Edits to a minibinder against a bacterial ATP-binding protein

The target was a bacterial ATP-binding protein, or possibly one domain of it: MNGGKISFEFRSSLSELDKLHQNLEELGKSLGMSKKTIFQINLAIEEVLSNIILYGYTDKAEHWIKITIWDQNRTLNIRIEDDGIPFNPVEAKVPDLECSLEERQIGGLGCHIMKSLMDDIVYKRLGNKNVLTMKKTIEDT

The starting design was a 90-residue minibinder: MKKIEKLLKEKILRIFRRMIKYLKETGRLSEEEAEYYIELLDELEKTKPEDLVEAFEELYEDFSGSKLPSEAQYILKKWIDFFKKVVEKQ

Structure prediction before any mutation:
Amino acid sequence: MNGGKISFEFRSSLSELDKLHQNLEELGKSLGMSKKTIFQINLAIEEVLSNIILYGYTDKAEHWIKITIWDQNRTLNIRIEDDGIPFNPVEAKVPDLECSLEERQIGGLGCHIMKSLMDDIVYKRLGNKNVLTMKKTIEDT
Amino acid sequence: MKKIEKLLKEKILRIFRRMIKYLKETGRLSEEEAEYYIELLDELEKTKPEDLVEAFEELYEDFSGSKLPSEAQYILKKWIDFFKKVVEKQ
């Protein structure tokens, strides 16, 4: 049984989302994950990463986002760390799309969608880092 | 508003591409069917946001029902509905 942790680092750029997809496909195969579980996890992580990339930084400097993934008793744990502005997606409100069509509602809807895909989500702010940990039960192939 | 339309277009197209790959890998689309949809998405990349609402809704209907995990259908519907509201309020 392989319970080791695997880490990936991504630049704060939307172009990195294809690399994320490729890494998740490879990881899912090595852990015997169903294609459905890999697909769901990819969608959730992409929502989180896109929010960090689009809304987490106020400068033009290159920032790095770290994703650490490990299997524990067939529960996949996904930790995402960024040094952006403080933002707790667990407490993000579901946007009322009937009242407002503002750009910030993209982030709120993304957070709602991410929460619908995961079994558990915990957020902490540690120093200058946001640390989001998500859990998803692995469906075997 | 043009920025939000572009962001939503790119997000919806990315989700469709992930879905096509999933459906092909799970045997629910043939290679030829998957290639057809990829070519369509390539054309939609070049299409103005205001001309995409009907195309996205038609694609969603093509994949609704028994082909996709229910979570993916929920996600697509939410993003397409939001996109439609943004585009139609311009």
């Amino acid at each position: 049984m392989n319970g080791g942790k695997i880490s990936f680092e991504f630049r704060s750029s939307l172009s990195e989302l294809d690399k994320l997809h490729q890494n998740l496909e490879e990881l899912g195969k090595s852990l015997g994950m169903s294609k459905k579980t890999i697909f769901q996890i990819n969608l959730a992580i992409e929502e989180v990463l896109s929010n960090i990339i689009l809304y987490g930084y106020t400068d033009k400097a290159e920032h790095w986002i770290k994703i650490t993934i490990w299997d524990q008793n067939r529960t996949l744990n996904i930790r995402i760390e960024d040094d952006g502005i403080p933002f707790n997606p667990v407490e993000a409100k579901v946007p009322d799309l009937e009242c407002s069509l503002e750009e910030r509602q993209i982030g709120g809807l993304g957070c709602h969608i991410m929460k619908s895909l995961m079994d558990d989500i915990v957020y902490k702010r540690l120093g200058n880092k946001n640390v989001l940990t998500m859990k998803k039960t692995i469906e075997d192939t | 508003m043009k920025k939000i339309e572009k962001l939503l277009k790119e997000k919806i197209l990315r989700i469709f591409r992930r879905m096509i790959k999933y459906l092909k890998e799970t045997g629910r689309l043939s290679e030829e069917e998957a290639e057809y949809y990829i070519e369509l998405l390539d054309e939609l990349e070049k299409t103005k946001p205001e001309d995409l609402v009907e195309a996205f809704e038609e694609l969603y209907e093509d994949f609704s029902g028994s082909k996709l995990p229910s979570e993916a259908q929920y996600i697509l519907k939410k993003w397409i509905d939001f996109f439609k509201k943004v585009v139609e309020k311009q």

Nothing here was measured; structures and binding effects alike were computational predictions.

Step 1 introduced Arg18Glu into the binder's first helix, and predicted binding loosened. Arg18 had formed salt bridges with target Asp18 and Glu46 and lain against target His21 and Phe39. Glutamate kept only the His21 contact, while binder Arg14 picked up a bridge to Glu46. Placing an acid beside the target's acids was probably unfavorable. The starting design remained the reference, the best design so far.

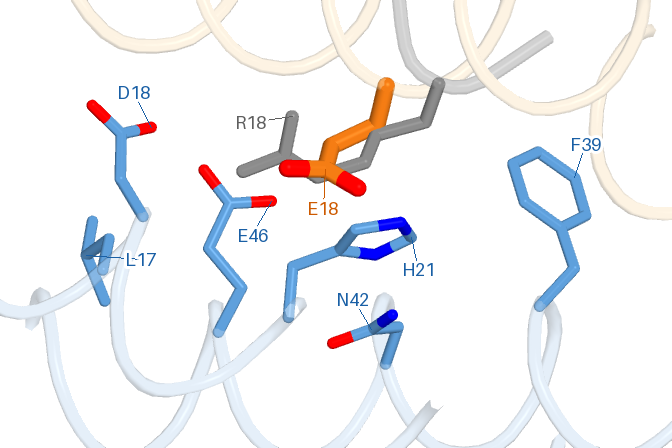
Arg18Glu, with the old side chain in gray, the new one in orange and target residues including Asp18, His21, Phe39 and Glu46 in blue. These views use one predicted model apiece and draw its polar contacts as dashes; only those that persist from model to model count as bonds in the text.

Step 2 combined Met1Glu, Tyr74Arg and Ile75Thr, and the prediction was weaker binding than the reference. In the fourth helix, Arg74 lost the tyrosine's hydrogen bond and packing with target His112. The smaller, polar Thr75 kept target Ile113 but exchanged Leu117 for Leu43. Met1 had only grazed target Leu101, and Glu1 found no lasting partner. The helix edits seemed the likelier causes, though neither was isolated.

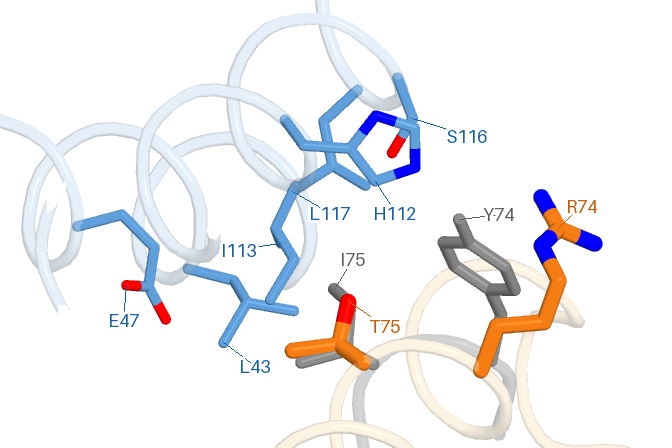
Ile75Thr and Tyr74Arg with target Leu43, His112, Ile113 and Leu117.

As a result of Lys3Arg in step 3, predicted affinity increased greatly. Near the start of the first helix, arginine kept lysine's salt bridge to target Glu103 and also packed against that residue, as binder Leu7 now did. The broad, flat guanidinium group may have supplied contact surface as well as charge. This design became the reference.

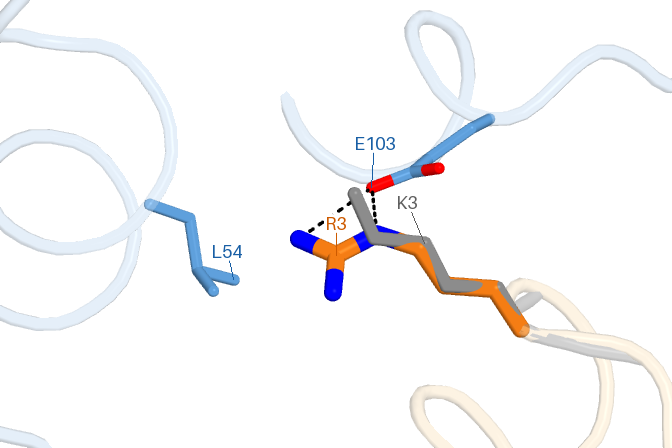
Lys3Arg with target Leu54 and Glu103.

Given Tyr22Phe, Ile75Met and Lys78Asn in step 4, binding was expected to be much diminished. Without its hydroxyl, residue 22 retained target Phe39 but lost Lys35 and Lys36. Met75 traded target Leu117 for Leu43 and Glu47, and the short Asn78 only brushed target Leu109, where lysine had rested. The binder's packing on target Glu102 and Glu103 also thinned. This step alone could not apportion the loss.

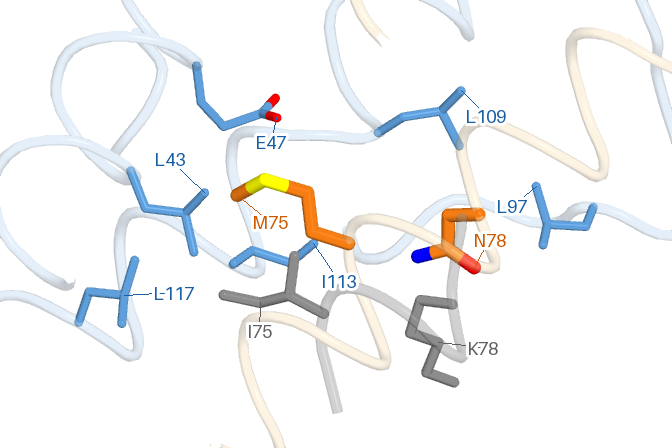
Ile75Met and Lys78Asn with target Leu43, Glu47, Leu109, Ile113 and Leu117.

When step 5 introduced Pro69Glu, predicted binding stayed about steady. This loop residue moved from target Phe39 to Lys36, packing against the lysine without forming a salt bridge. Binder Glu25 gained a backbone hydrogen bond with target Lys35, while binder Glu71 lost its hydrogen bond to target Gln40. The exchanges may have cancelled, and the reference stood.

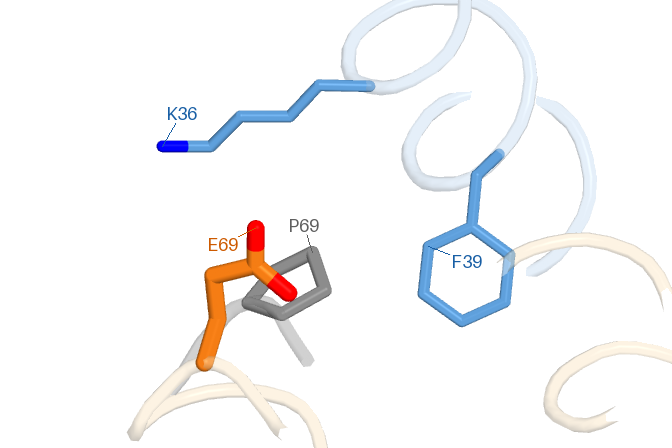
Pro69Glu with target Lys36 and Phe39.

For Ile75Met alone, in step 6, the prediction was essentially unchanged binding, and the edit was not kept. Methionine again held target Ile113 and reached Leu43 and Glu47 in place of Leu117. This largely hydrophobic patch apparently accepted either nonpolar shape. The loss in step 4 therefore probably came from Tyr22Phe, Lys78Asn or the combination of edits.

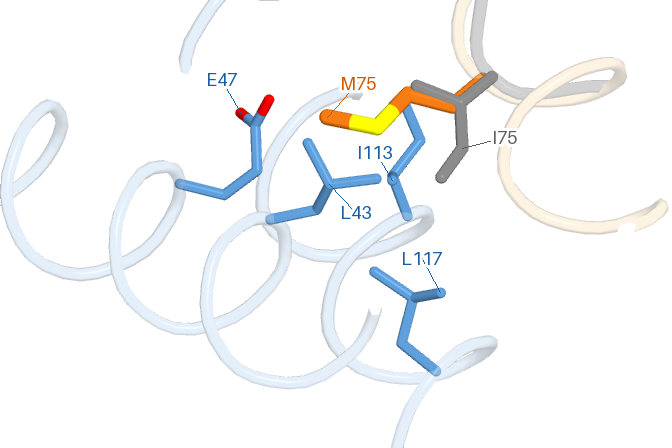
Ile75Met with target Leu43, Glu47, Ile113 and Leu117.

With Leu68Asp in step 7, computed affinity decreased. Neither side chain made a lasting target contact from this loop, yet binder Met19, Glu25 and Glu71 lost their respective contacts with target Phe39, Lys35 and Gln40. The effect looked indirect: leucine may have supported the binder's own fold in a way that a charged residue could not.

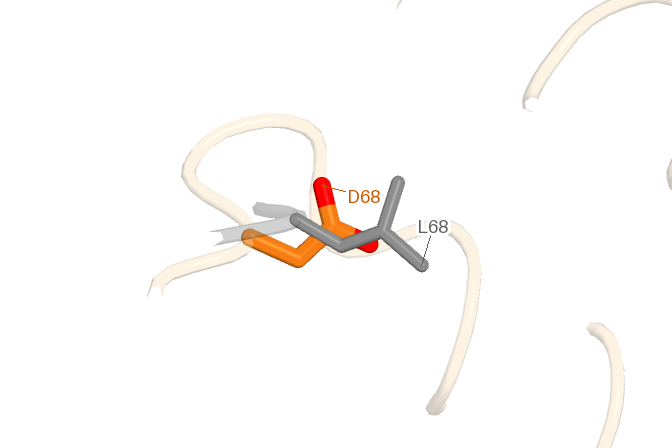
Leu68Asp, with no target residue near enough to be drawn.

Given Leu7Gln in step 8, the model expected sharply diminished binding. From the first helix, leucine had touched target Leu54, Glu103 and Ile106, whereas glutamine reached only Leu54. Binder Ile4, Phe82 and Lys85 also lost packing on target Glu102, Gln105 and Leu101, respectively. A polar amide was probably a poor replacement for a hydrocarbon lying between the target's leucine and isoleucine.

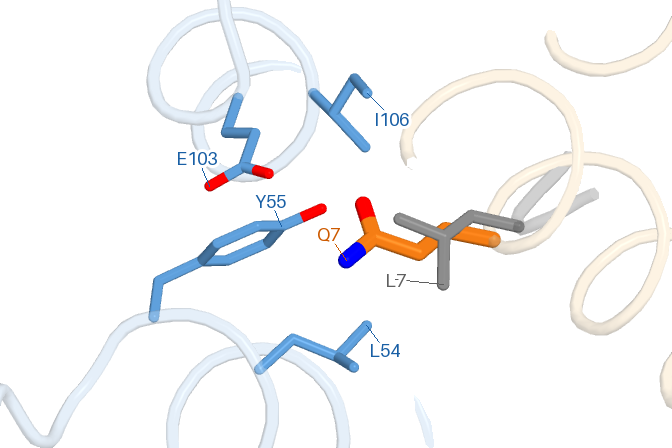
Leu7Gln with target Leu54, Tyr55, Glu103 and Ile106.

Introducing Ala72Lys in step 9 made predicted binding far looser. Alanine, in the fourth helix, had sat against target Phe39. The edited binder could not be placed reliably on the target, so its contacts were unknown. A long, charged side chain plausibly did not fit where a methyl group had met the aromatic ring.

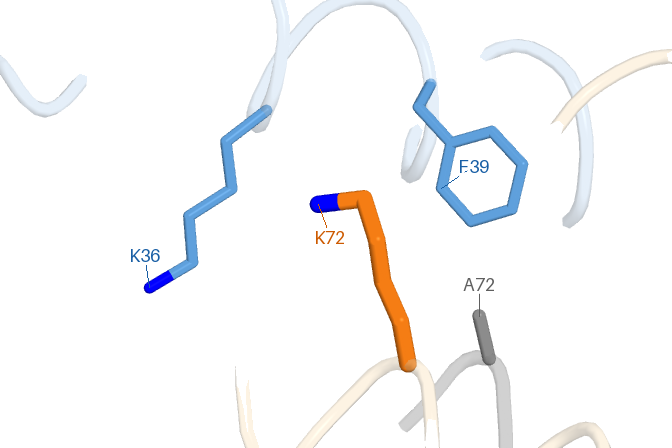
Ala72Lys with target Lys36 and Phe39.

Step 10 made the edit Arg18Lys, and predicted binding was about level with the reference, which was retained. Lysine kept the bridge to target Glu46 and the contact with Phe39, added Asn42, and gave up Asp18 and His21. New salt bridges from binder Arg14 to target Glu46 and from binder Lys21 to target Glu25 may have compensated.

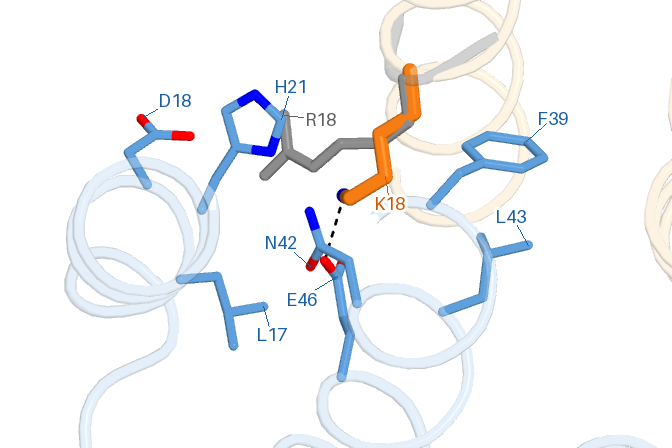
Arg18Lys with target Asp18, His21, Phe39, Asn42 and Glu46.

As a result of Glu25Lys in step 11, predicted affinity fell steeply. Binder Glu25, in the first helix, had lain near the like-charged target Glu25. Lysine turned that pairing into a salt bridge and made a backbone hydrogen bond with target Lys35. At the helix's other end, however, Arg3 and Leu7 lost packing on target Glu103, and Leu7 also left target Ile106. The local gain may have come at the expense of more valuable distant contacts.

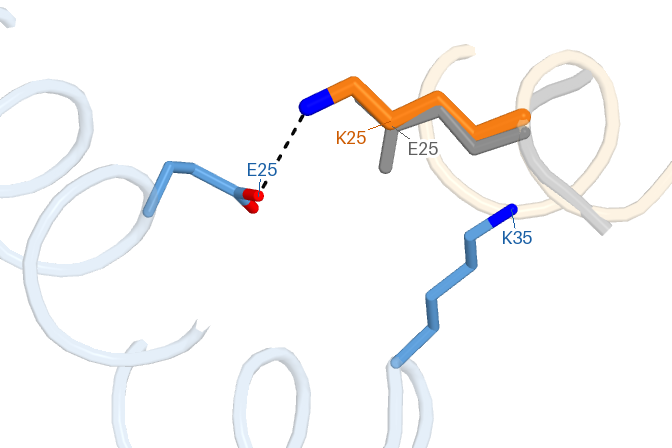
Binder Glu25Lys with target Glu25 and Lys35.

Given Tyr74Gln in step 12, much poorer binding was expected. Tyrosine had hydrogen-bonded to target His112, but glutamine held no persistent contact. Binder Lys78 and Phe82 also came away from target Leu109 and Gln105, respectively. Although glutamine can form hydrogen bonds, it probably lacked the reach and rigidity of the tyrosine ring.

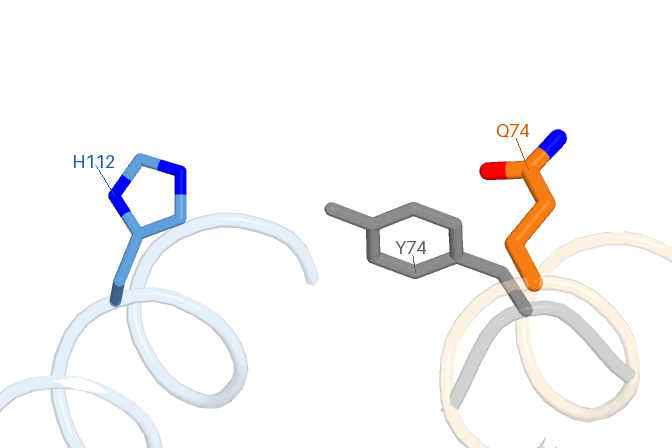
Tyr74Gln with target His112.

When step 13 introduced Ile4Lys, Lys21Arg and Phe82Tyr, modelled binding became far looser. Lys4 replaced packing on target Glu102 and Glu103 with a bridge to Glu103, while binder Arg3 lost its hold on that residue. Arg21 swapped a hydrogen bond to target His21 for a bridge to target Glu25. In the fourth helix, Phe82 had nestled among target Leu97, Leu101, Gln105, Ile106 and Leu109; tyrosine met only Glu103 and Ile106, and the binder shifted. Competition for Glu103 or a hydroxyl in a nonpolar pocket could each have contributed.

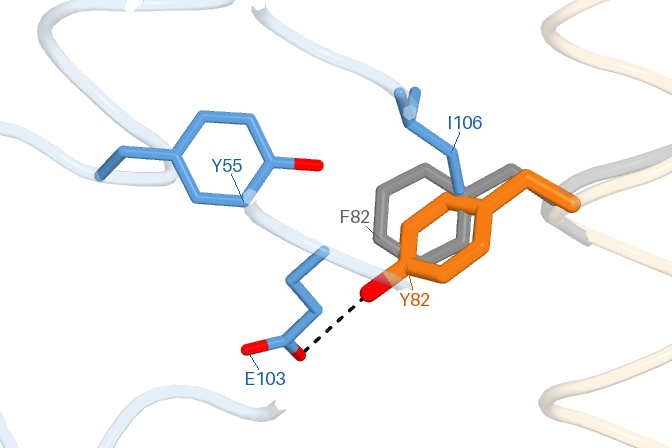
Phe82Tyr with target Tyr55, Glu103 and Ile106, the old binder overlaid on the new pose.

Step 14 joined Arg18Val, Lys21Gln and Phe82Asp, and the prediction was weakened binding. Val18 touched target His21, Phe39 and Asn42 but could form no salt bridges, and Gln21 lost the hydrogen bond to His21. Asp82 kept target Ile106 and hydrogen-bonded to the Gly107 backbone, leaving the surrounding leucines. The binder again moved, and its Arg3 disengaged from target Glu103. Lost hydrophobic burial at position 82 was a plausible cause, but was not tested separately.

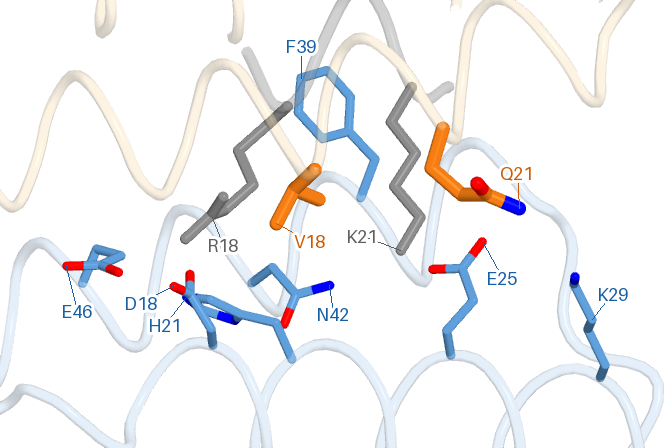
Arg18Val and Lys21Gln with target Asp18, His21, Glu25, Phe39 and Asn42.

With Ile15Gln, Arg18His and Glu25Arg in step 15, computed affinity dropped greatly. Along the first helix, Ile15 had lightly touched target Leu43, Arg18 had bridged target Asp18 and Glu46, and binder Glu25 had rested on target Lys35. No dependable arrangement of the new complex emerged, so contacts could not explain the result.

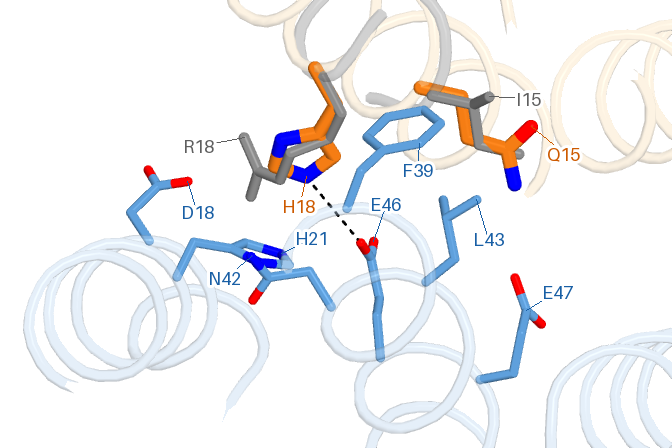
Arg18His and Ile15Gln with target Asp18, Phe39, Leu43 and Glu46.

Given Arg18Gln in step 16, the model expected greatly diminished binding. Glutamine stayed on target Phe39 and hydrogen-bonded to Glu46, but lost the salt bridges and the contact with target His21. Charge alone did not explain the size of the loss, since glutamate here had cost less, albeit against an earlier reference.

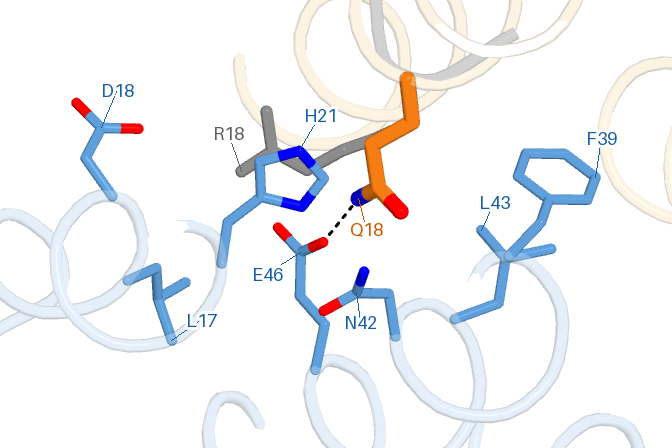
Arg18Gln with target Asp18, His21, Phe39 and Glu46.

Introducing Arg3Asn, Arg18Gln and Lys78Arg in step 17 gave far looser predicted binding. The edits removed the arginine paired with target Glu103, repeated the glutamine of step 16 and replaced the lysine lying on target Leu109. The binder's placement was too uncertain for new contacts to be read. Arg18Gln had been very costly alone, so little could be concluded about its companions.

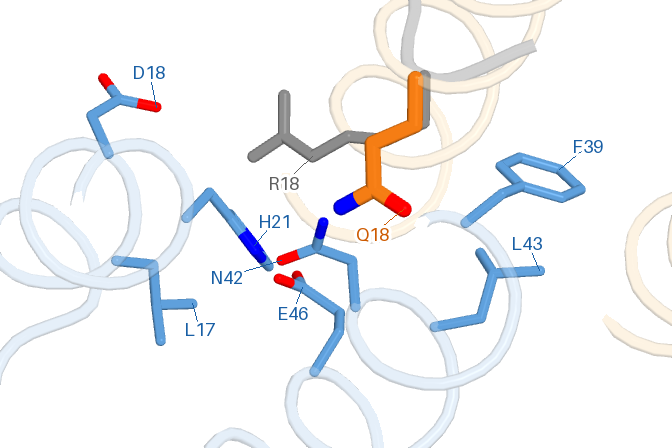
Arg18Gln with target Asp18, Phe39, Asn42, Leu43 and Glu46.

Step 18 combined Arg18Met, Met19Ile and Pro69Glu, and the prediction was improved binding. Met18 gave up arginine's salt bridges and lay against target Asn42, Leu43 and Glu46, while binder Arg14 bridged to Glu46 and binder Lys21 to target Glu25. Ile19 preserved the contact with target Phe39, and Glu69 moved from Phe39 to Lys36. Flexible, nonpolar methionine may have fitted this surface while its neighbors paired the charges. Pro69Glu had been neutral alone, but the other edits were never isolated, so the credit belonged to the set. All three were carried into the new reference.

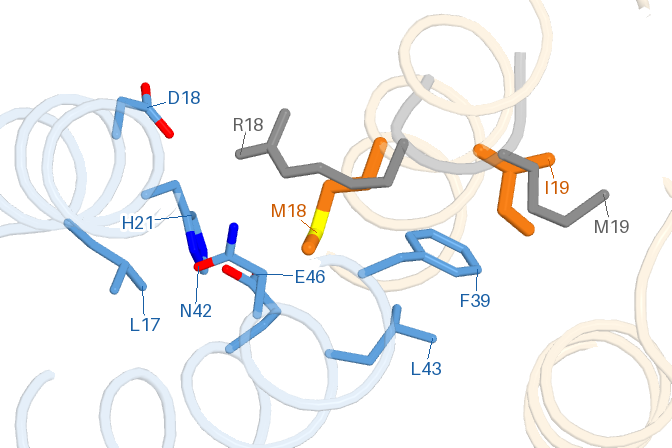
Arg18Met and Met19Ile with target Phe39, Asn42, Leu43 and Glu46.

As a result of Leu8Trp in step 19, predicted affinity decreased sharply. Tryptophan kept leucine's contact with target Ile106 and added Leu109, but binder Arg3, Ile4 and Leu7 all lost packing on target Glu103. The bulky ring may have pushed the start of the first helix away. The edit was dropped.

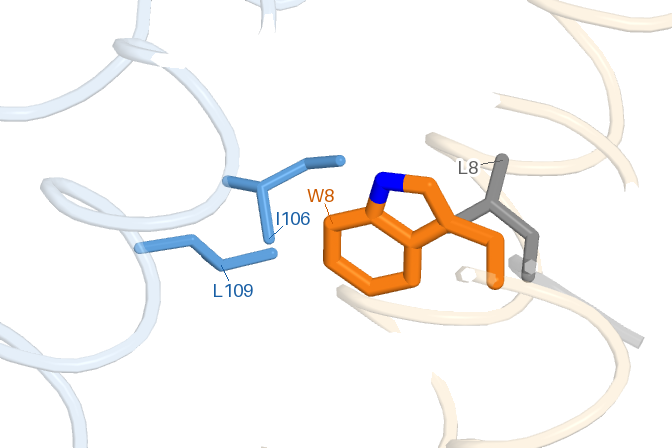
Leu8Trp with target Ile106 and Leu109.

The best design overall was that of step 18, carrying Lys3Arg, Arg18Met, Met19Ile and Pro69Glu. Its interface was modelled with confidence, and it was predicted to bind far better than the starting design.

Its sequence was: MKRIEKLLKEKILRIFRMIIKYLKETGRLSEEEAEYYIELLDELEKTKPEDLVEAFEELYEDFSGSKLESEAQYILKKWIDFFKKVVEKQ

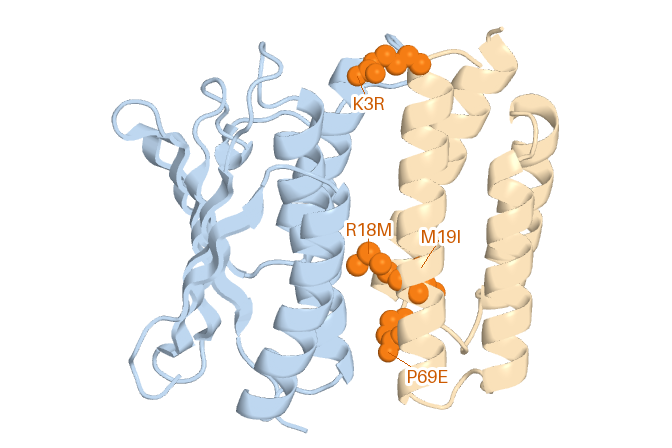
The whole final complex, with the target in pale blue, the binder in pale orange and the side chains changed from the start as orange spheres.

The predictions favored a binder whose first helix began snugly against target Glu103 and Ile106, with arginine at position 3 and medium-sized aliphatic residues at 4, 7 and 8. Lys3Arg was the only single edit to improve predicted binding, and several of the large losses came with reduced packing on Glu103. Farther along, binder position 18 accepted arginine or lysine, and the best design had methionine there together with Ile19 and Glu69, leaving binder Arg14 and Lys21 to pair with the target's acids.

In the fourth helix, the predictions favored a small residue at 72 against target Phe39, tyrosine at 74 for target His112, and isoleucine or methionine at 75 on target Ile113. Phenylalanine at 82 appeared to suit the pocket around target Leu97, Leu101 and Ile106, though that evidence came only from combined edits. Binder Lys11 and Trp79 both engaged target Glu47, and Trp79 also covered the hydrophobic surface from Ile106 to Ile113, but neither was varied.

The predictions disfavored glutamine at binder positions 7, 18 or 74, acids at 18 or 68, tryptophan at 8, and lysine at 25 or 72. A new salt bridge or a larger side chain brought no predicted benefit when the packing around target Glu103 was lost with it.